Client: The target is a DUF1816 domain-containing protein from Cyanophyceae, with this sequence: MEKAATDWWAEITTMSPRCIYYFGPFETIDEAKAAYPGYVKDLDGEGAKGIIVVIQRCQPKELTICEDEGI

The starting binder is a nanobody, numbered sequentially along its chain: QWQLVESGGGLVQAGGSLRLSCTASGFTVSDYLMGWYRQTAGNEREWVAFIHFDGRTRYADSVKGRFTISRDNAKNTVYLQMNSLKPEDTAVYYCATSEDYVFFQNGYGLYWGQGTPVTVSS

The predicted pose of the binder on its target:
Amino acid sequence: MEKAATDWWAEITTMSPRCIYYFGPFETIDEAKAAYPGYVKDLDGEGAKGIIVVIQRCQPKELTICEDEGI
Amino acid sequence: QWQLVESGGGLVQAGGSLRLSCTASGFTVSDYLMGWYRQTAGNEREWVAFIHFDGRTRYADSVKGRFTISRDNAKNTVYLQMNSLKPEDTAVYYCATSEDYVFFQNGYGLYWGQGTPVTVSS
Repeated sequence: MEKAATDWWAEITTMSPRCIYYFGPFETIDEAKAAYPGYVKDLDGEGAKGIIVVIQRCQPKELTICEDEGI
Repeated sequence: QWQLVESGGGLVQAGGSLRLSCTASGFTVSDYLMGWYRQTAGNEREWVAFIHFDGRTRYADSVKGRFTISRDNAKNTVYLQMNSLKPEDTAVYYCATSEDYVFFQNGYGLYWGQGTPVTVSS
């Protein structure tokens, strides 16, 4: 048997800082949909700009990926 | 109202190249997440590529290295440059966007174009 599809994740991309964050896993798309506003609120409260959310099935290898700013 | 019009599809031989265009009206493409999906007969639409409003791009593994998404803000147009085409790339290609900051993989709530068919002959 091939493995079934992966779990649902909220991928949140920010412009400033230039990062990708993964929050999850969730068993269903509805669980991810219910959860993402809280993560957006936290990032917004930390001063993140340009927030975009993608709710998708995936297997992230790293949960936070930032481009080198200041290096 | 928001409208997306795809063009540039057609018949091409394997190993060939094709550039798809998606012209938007009613909104500015650089302000939104823009994407390409494709659909083969009897299957669900498959994500192909995204371009974020800050210019970052993402690609499905099946097209990475062969396809390039880009945009021309002066023409309010998003492109999909498809190189090294294979018969399995045969599909109807759709341009898509959302008017808010969240994008669902199942395409819920997206604005879609009518699609442009691409056939890659072996």

Consultant: Every structure and every effect on binding here is a computed prediction, not a measurement.

Client: Does F53I leave the binder's affinity intact?

Consultant: Predicted affinity actually increases. In CDR2, the binder's F53 rests against target M15, G50 and I52, while isoleucine keeps only the I52 contact. Fewer contacts don't explain a gain, though a compact hydrophobic side chain may fit more easily. This candidate becomes the current lead.

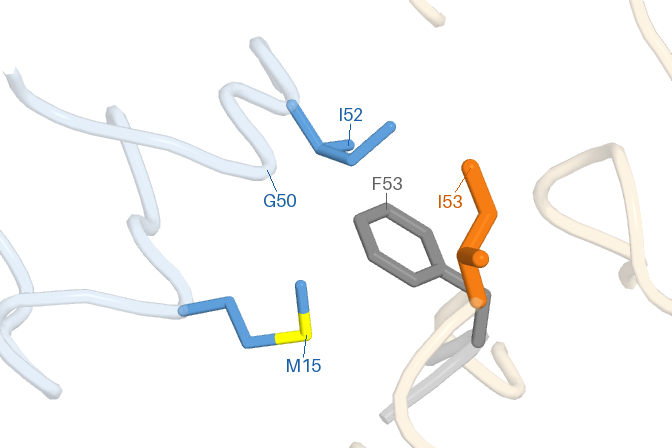
F53I beside target M15, G50 and I52, with the old side chain gray, the new one orange and target residues blue. Throughout, dashed lines are the polar contacts of just the one model drawn; some don't hold up in repeat predictions, and the text doesn't count them.

Client: Hypothetically, would Q105Y make the current lead worse at binding the target or better?

Consultant: Far worse, by prediction. The binder's Q105, in CDR3, pairs backbone to backbone with target I55, lies against Q56 and hydrogen-bonds to the backbone of R57. With tyrosine, the binder has no reliable placement. The ring may be unable to stand in for glutamine's slender, flexible amide.

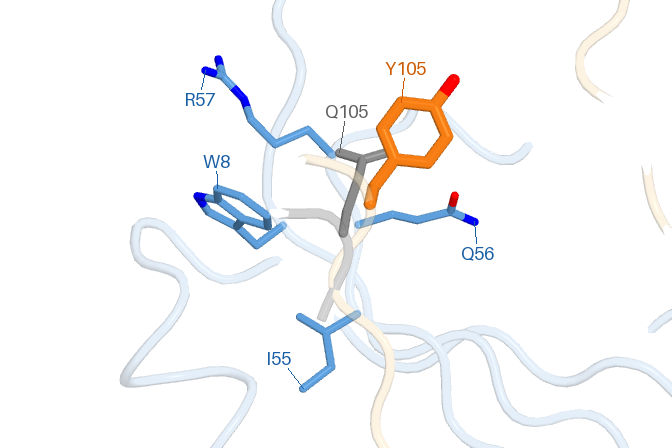
Q105Y with target W8, I55, Q56 and R57.

Client: Evaluate Q105P: better binder, worse binder, or equivalent?

Consultant: A far worse binder, as modelled. Proline touches target W8, I29 and I55, and binder F103 gains contact with target V54, but the hydrogen bonds from position 105 disappear. Proline lacks both a backbone NH and a side-chain amide, and the new packing apparently cannot compensate.

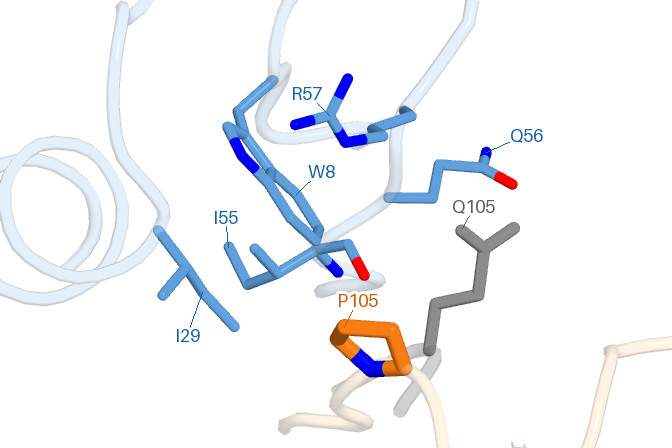
Q105P with target W8, I29, I55, Q56 and R57.

Client: How should a candidate combining Q105P, N106D and Y108E rank against the current lead?

Consultant: Below it in predicted binding. Proline makes the same trade as before. Further along CDR3, D106 keeps asparagine's contact with target I29 and adds a salt bridge to K33, on a target helix. E108 also bridges to K33, which tyrosine only grazes. Binder F103 gains target V54, while binder F104 loses target I29. The setback is smaller than with Q105P alone, so the two acids together may offset some damage.

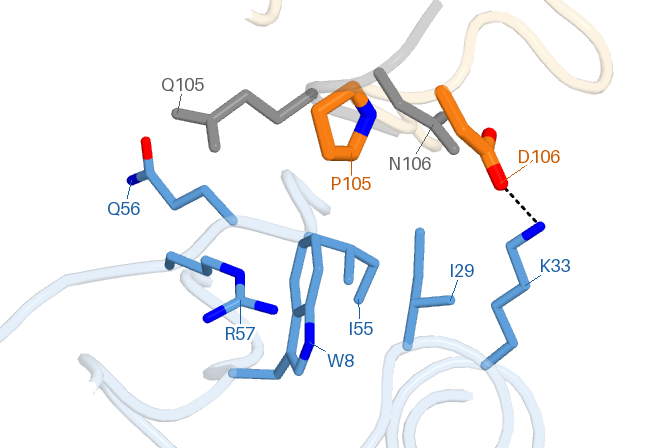
Q105P and N106D with target W8, I29, K33, I55, Q56 and R57.

Client: I need a binder at least as good as the current lead. Does V102D clear that bar?

Consultant: No, it is predicted to fall far short. The binder's V102, in CDR3, nestles against target Y36 and V53, where a helix meets a strand. Aspartate yields no convincing complex, probably because burying a charge on this hydrophobic patch is costly.

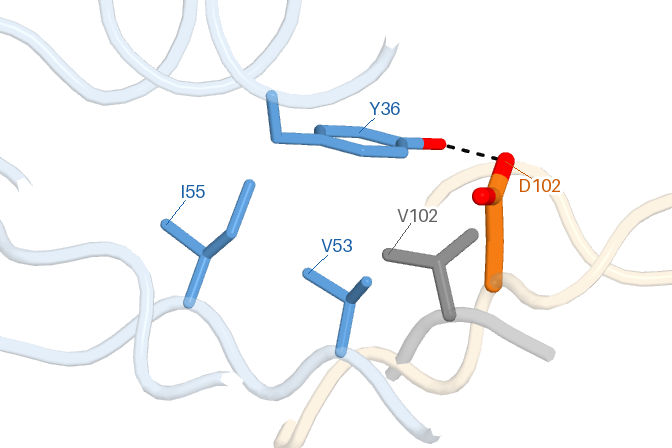
V102D with target Y36, V53 and I55.

Client: Does the Y101M candidate bind less or more avidly than the current lead?

Consultant: Less avidly, the prediction says. The binder's Y101, also in CDR3, leans on target Y36, V40 and V53 and shares a backbone hydrogen bond with V53. Methionine keeps that bond but loses the packing, suggesting that hydrophobicity needs the right shape to help here.

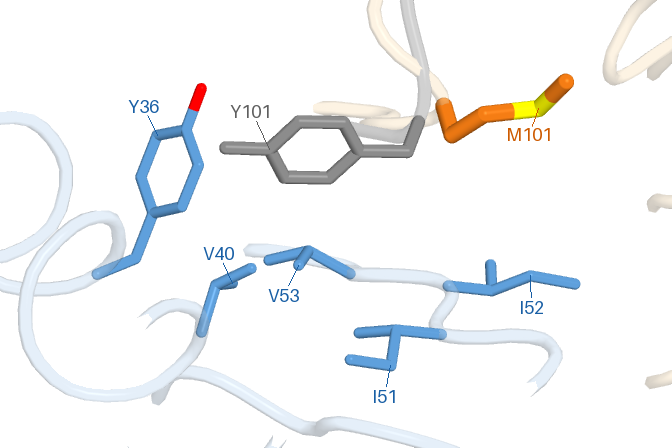
Y101M with target Y36, V40 and V53.

Client: Does Y101S leave affinity intact?

Consultant: No, predicted affinity drops. Serine also preserves the backbone bond to target V53 while giving up tyrosine's packing against Y36, V40 and V53. It is probably too short and polar to cover that surface. The current lead still carries only F53I.

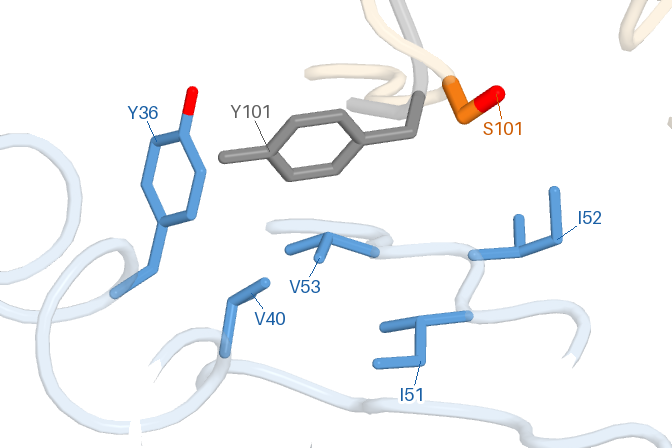
Y101S with target Y36, V40 and V53.

Client: Would H52R make this nanobody worse at binding the target or better?

Consultant: Better, as computed. The binder's H52, in CDR2, only brushes target T13 and I52. Arginine forms a salt bridge with E11 on a target strand, so its reach and positive charge plausibly account for the gain. H52R joins F53I in the current lead.

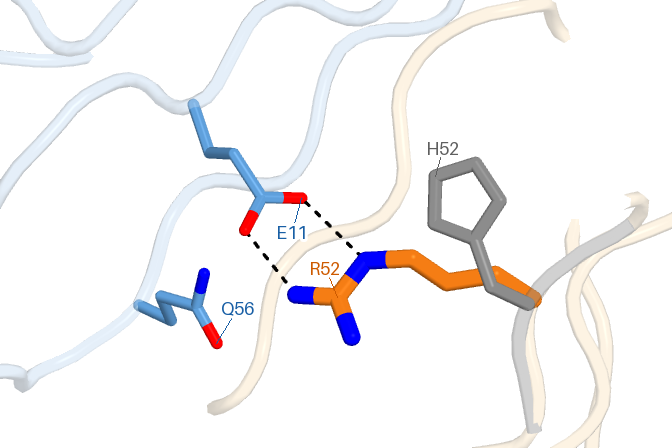
H52R with target E11 and Q56, the old binder laid onto the new pose.

Client: Evaluate Q105P on this new background: better, worse, or equivalent?

Consultant: Far worse again, by prediction. Glutamine's bonds to target I55 and R57 and its contact with Q56 give way to a complex too uncertain to interpret. The added salt bridge in CDR2 does not appear to make that CDR3 anchor dispensable.

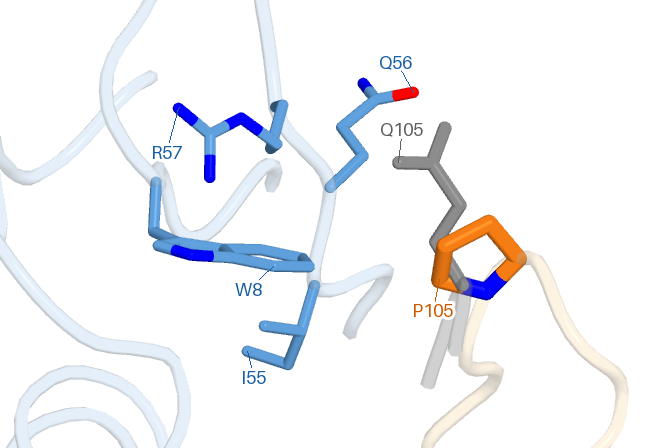
Q105P with target W8, I55, Q56 and R57.

Client: Where does a candidate with R52N, D100T and Y101I rank against the current lead?

Consultant: Above it in predicted binding. Binder N52 trades the salt bridge with target E11 for a hydrogen bond to T13. In CDR3, position 100 has no lasting target contact before or after. I101 retains target V40 and the backbone bond to V53, but drops tyrosine's packing against Y36 and V53. Binder I53 also picks up target M15. This comparison cannot credit any single replacement, and all three pass into the current lead.

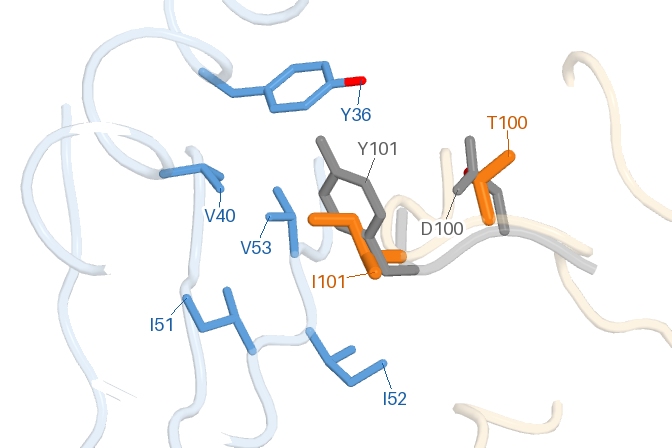
Y101I and D100T with target Y36, V40 and V53.

Client: Is I101Y at least as good as the current lead?

Consultant: Yes, it is expected to roughly match it. Tyrosine restores packing against target Y36 and V53, keeping V40 and the backbone bond, while binder R58 loses a hydrogen bond to target Q56. Y101I therefore seems unlikely to drive the previous gain. Both residues reach V40, unlike methionine or serine, which may be why either serves. The current lead keeps I101.

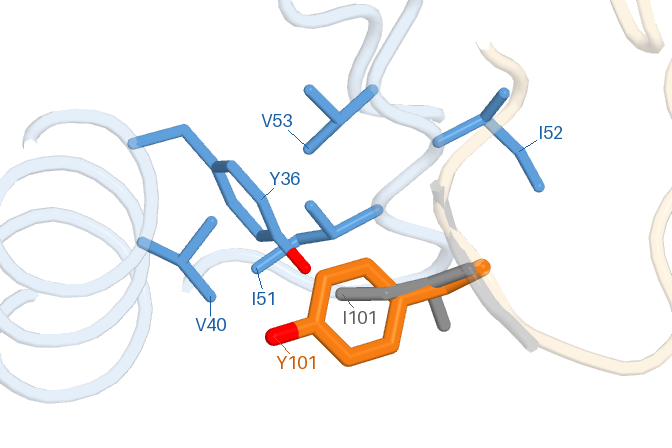
I101Y with target Y36, V40 and V53.

Client: Does V102S make the binder hold the target less or more avidly?

Consultant: Much less avidly, as modelled. Valine's fit against target Y36 and V53 is replaced by no dependable binding arrangement. Serine is uncharged, so charge alone cannot explain both failures at this position. Losing valine's nonpolar packing is the likelier common cause.

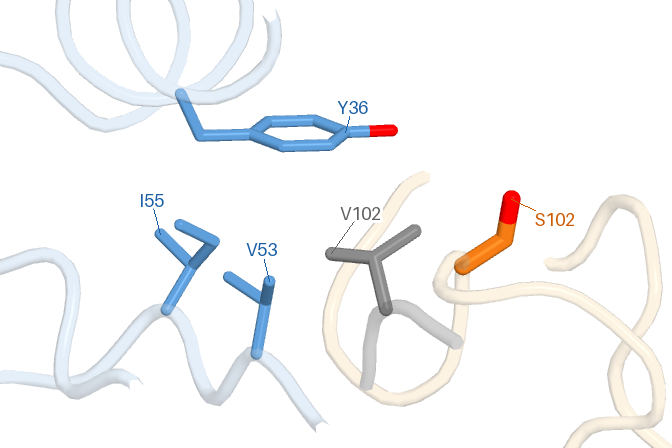
V102S with target Y36, V53 and I55, the variant laid onto the earlier design's pose.

Client: Do I53A, R56H and Q105T together leave affinity intact?

Consultant: No, predicted affinity drops steeply. In the current lead, I53 contacts target M15 and I52, while R56, also in CDR2, bridges to target E11 and lies against I20. Binder Q105 holds target I55, Q56 and R57. The candidate has no trustworthy docked position. Shorter side chains may miss these partners, but the blame cannot be divided among them.

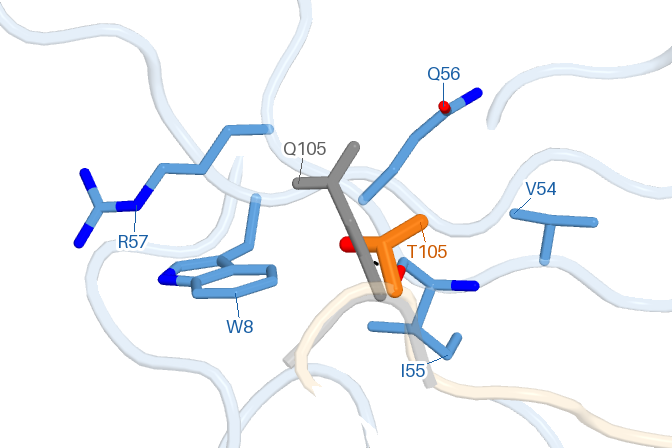
Q105T with target W8, V54, I55, Q56 and R57.

Client: Hypothetically, would R58F leave the current lead worse at holding the target, or better?

Consultant: Much worse, according to the prediction. The binder's R58, in CDR2, lies against target Q56 and hydrogen-bonds to it. With phenylalanine, no credible complex emerges. Its ring offers neither charge nor hydrogen-bond donors, which probably suits this polar patch poorly.

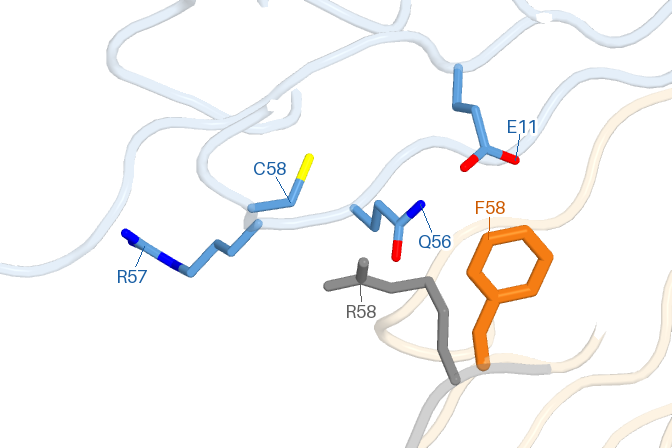
R58F with target E11, Q56, R57 and C58.

Client: Evaluate N52R: better binder, worse binder, or equivalent?

Consultant: A worse binder, as computed. Arginine swaps the hydrogen bond to target T13 for packing there and a salt bridge with E11. Meanwhile binder R56 loses its own bridge to E11, and binder L33 and R58 lose packing against target V54 and Q56, respectively. Arginine ranks above histidine in the earlier background, but here asparagine seems to accommodate its neighbours better. N52 stays.

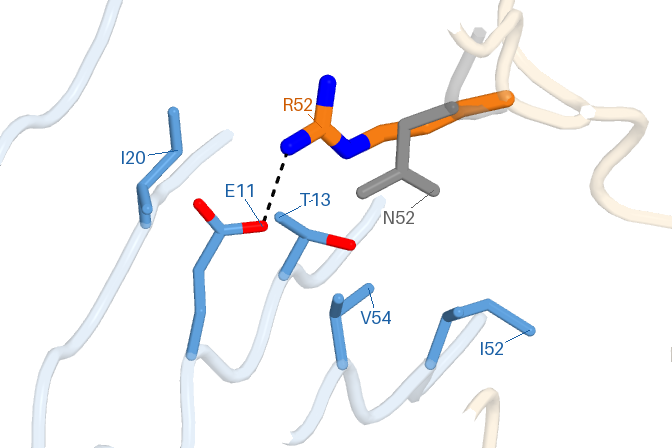
N52R with target E11, T13, I20, I52 and V54.

Client: How should I53W rank against the current lead?

Consultant: Far below it in predicted binding. Tryptophan touches target M15 and I52 just as isoleucine does, but binder R56 loses packing against target I20, and binder R58 against target Q56. The large ring may displace CDR2, which would also fit isoleucine's advantage over phenylalanine.

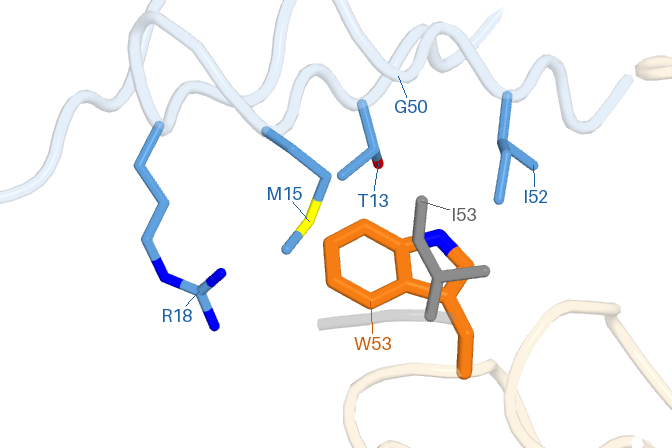
I53W with target T13, M15, R18, G50 and I52.

Client: I still need to match the current lead at least. Does L33V clear that bar?

Consultant: Yes, and it is predicted to surpass it. At this CDR1 position, leucine and valine both contact V54 on a target strand. With valine, binder F103 also reaches V54, so the shorter side chain may let CDR3 settle against it. L33V is carried forward.

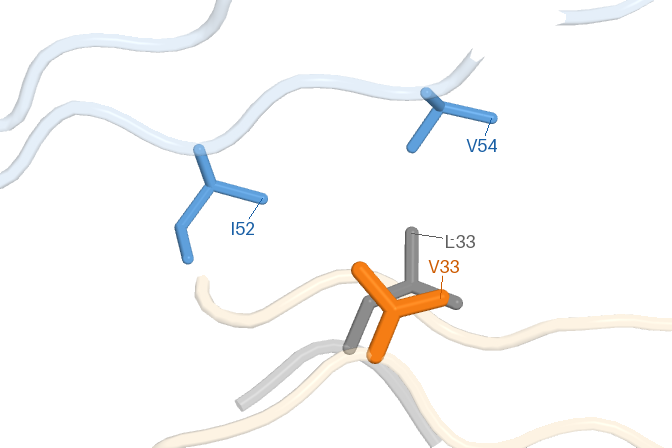
L33V with target I52 and V54.

Client: Which design is best overall?

Consultant: The one carrying L33V, H52N, F53I, D100T and Y101I relative to the start. It ranks far above the start in predicted binding, and its interface is modelled with confidence. Its sequence is: QWQLVESGGGLVQAGGSLRLSCTASGFTVSDYVMGWYRQTAGNEREWVAFINIDGRTRYADSVKGRFTISRDNAKNTVYLQMNSLKPEDTAVYYCATSETIVFFQNGYGLYWGQGTPVTVSS

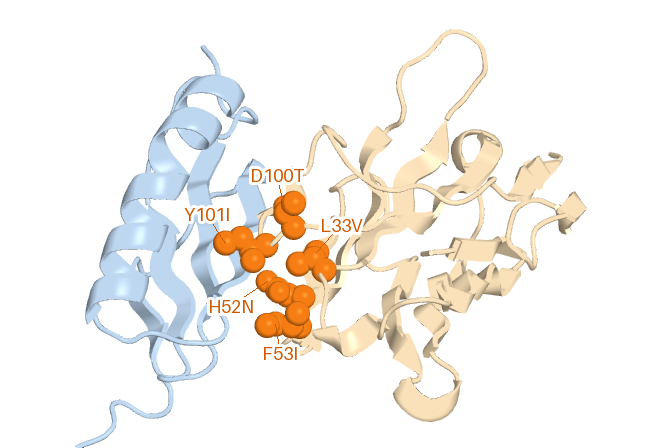
The whole final complex, with the target pale blue, the binder pale orange and side chains that differ from the start as orange spheres.

Client: What does this target want from a binder?

Consultant: The predictions favor a CDR3 that runs alongside a target strand, with binder positions 101, 103 and 105 making backbone hydrogen bonds to target V53 and I55. They favor isoleucine or tyrosine at 101 to reach target V40, valine at 102 against target Y36 and V53, and glutamine at 105 to bond with the backbone of target R57. Binder F104, N106 and Y108 cover the target helix around I29 and K33, though none is varied alone.

Elsewhere, they favor compact hydrophobic side chains: V33 joins F103 on target V54, and I53 meets target M15 and I52. The polar patch takes hydrogen-bonding partners, with binder N52 reaching target E11 and T13. Binder R56 and R58 both form salt bridges to E11, and R58 also bonds to target Y22 and Q56.

In the binder, the predictions argue against aspartate or serine at 102, proline or tyrosine at 105, methionine or serine at 101, large rings at 53, phenylalanine at 58, and arginine in place of N52. A new contact is worth weighing against whatever its neighbours lose.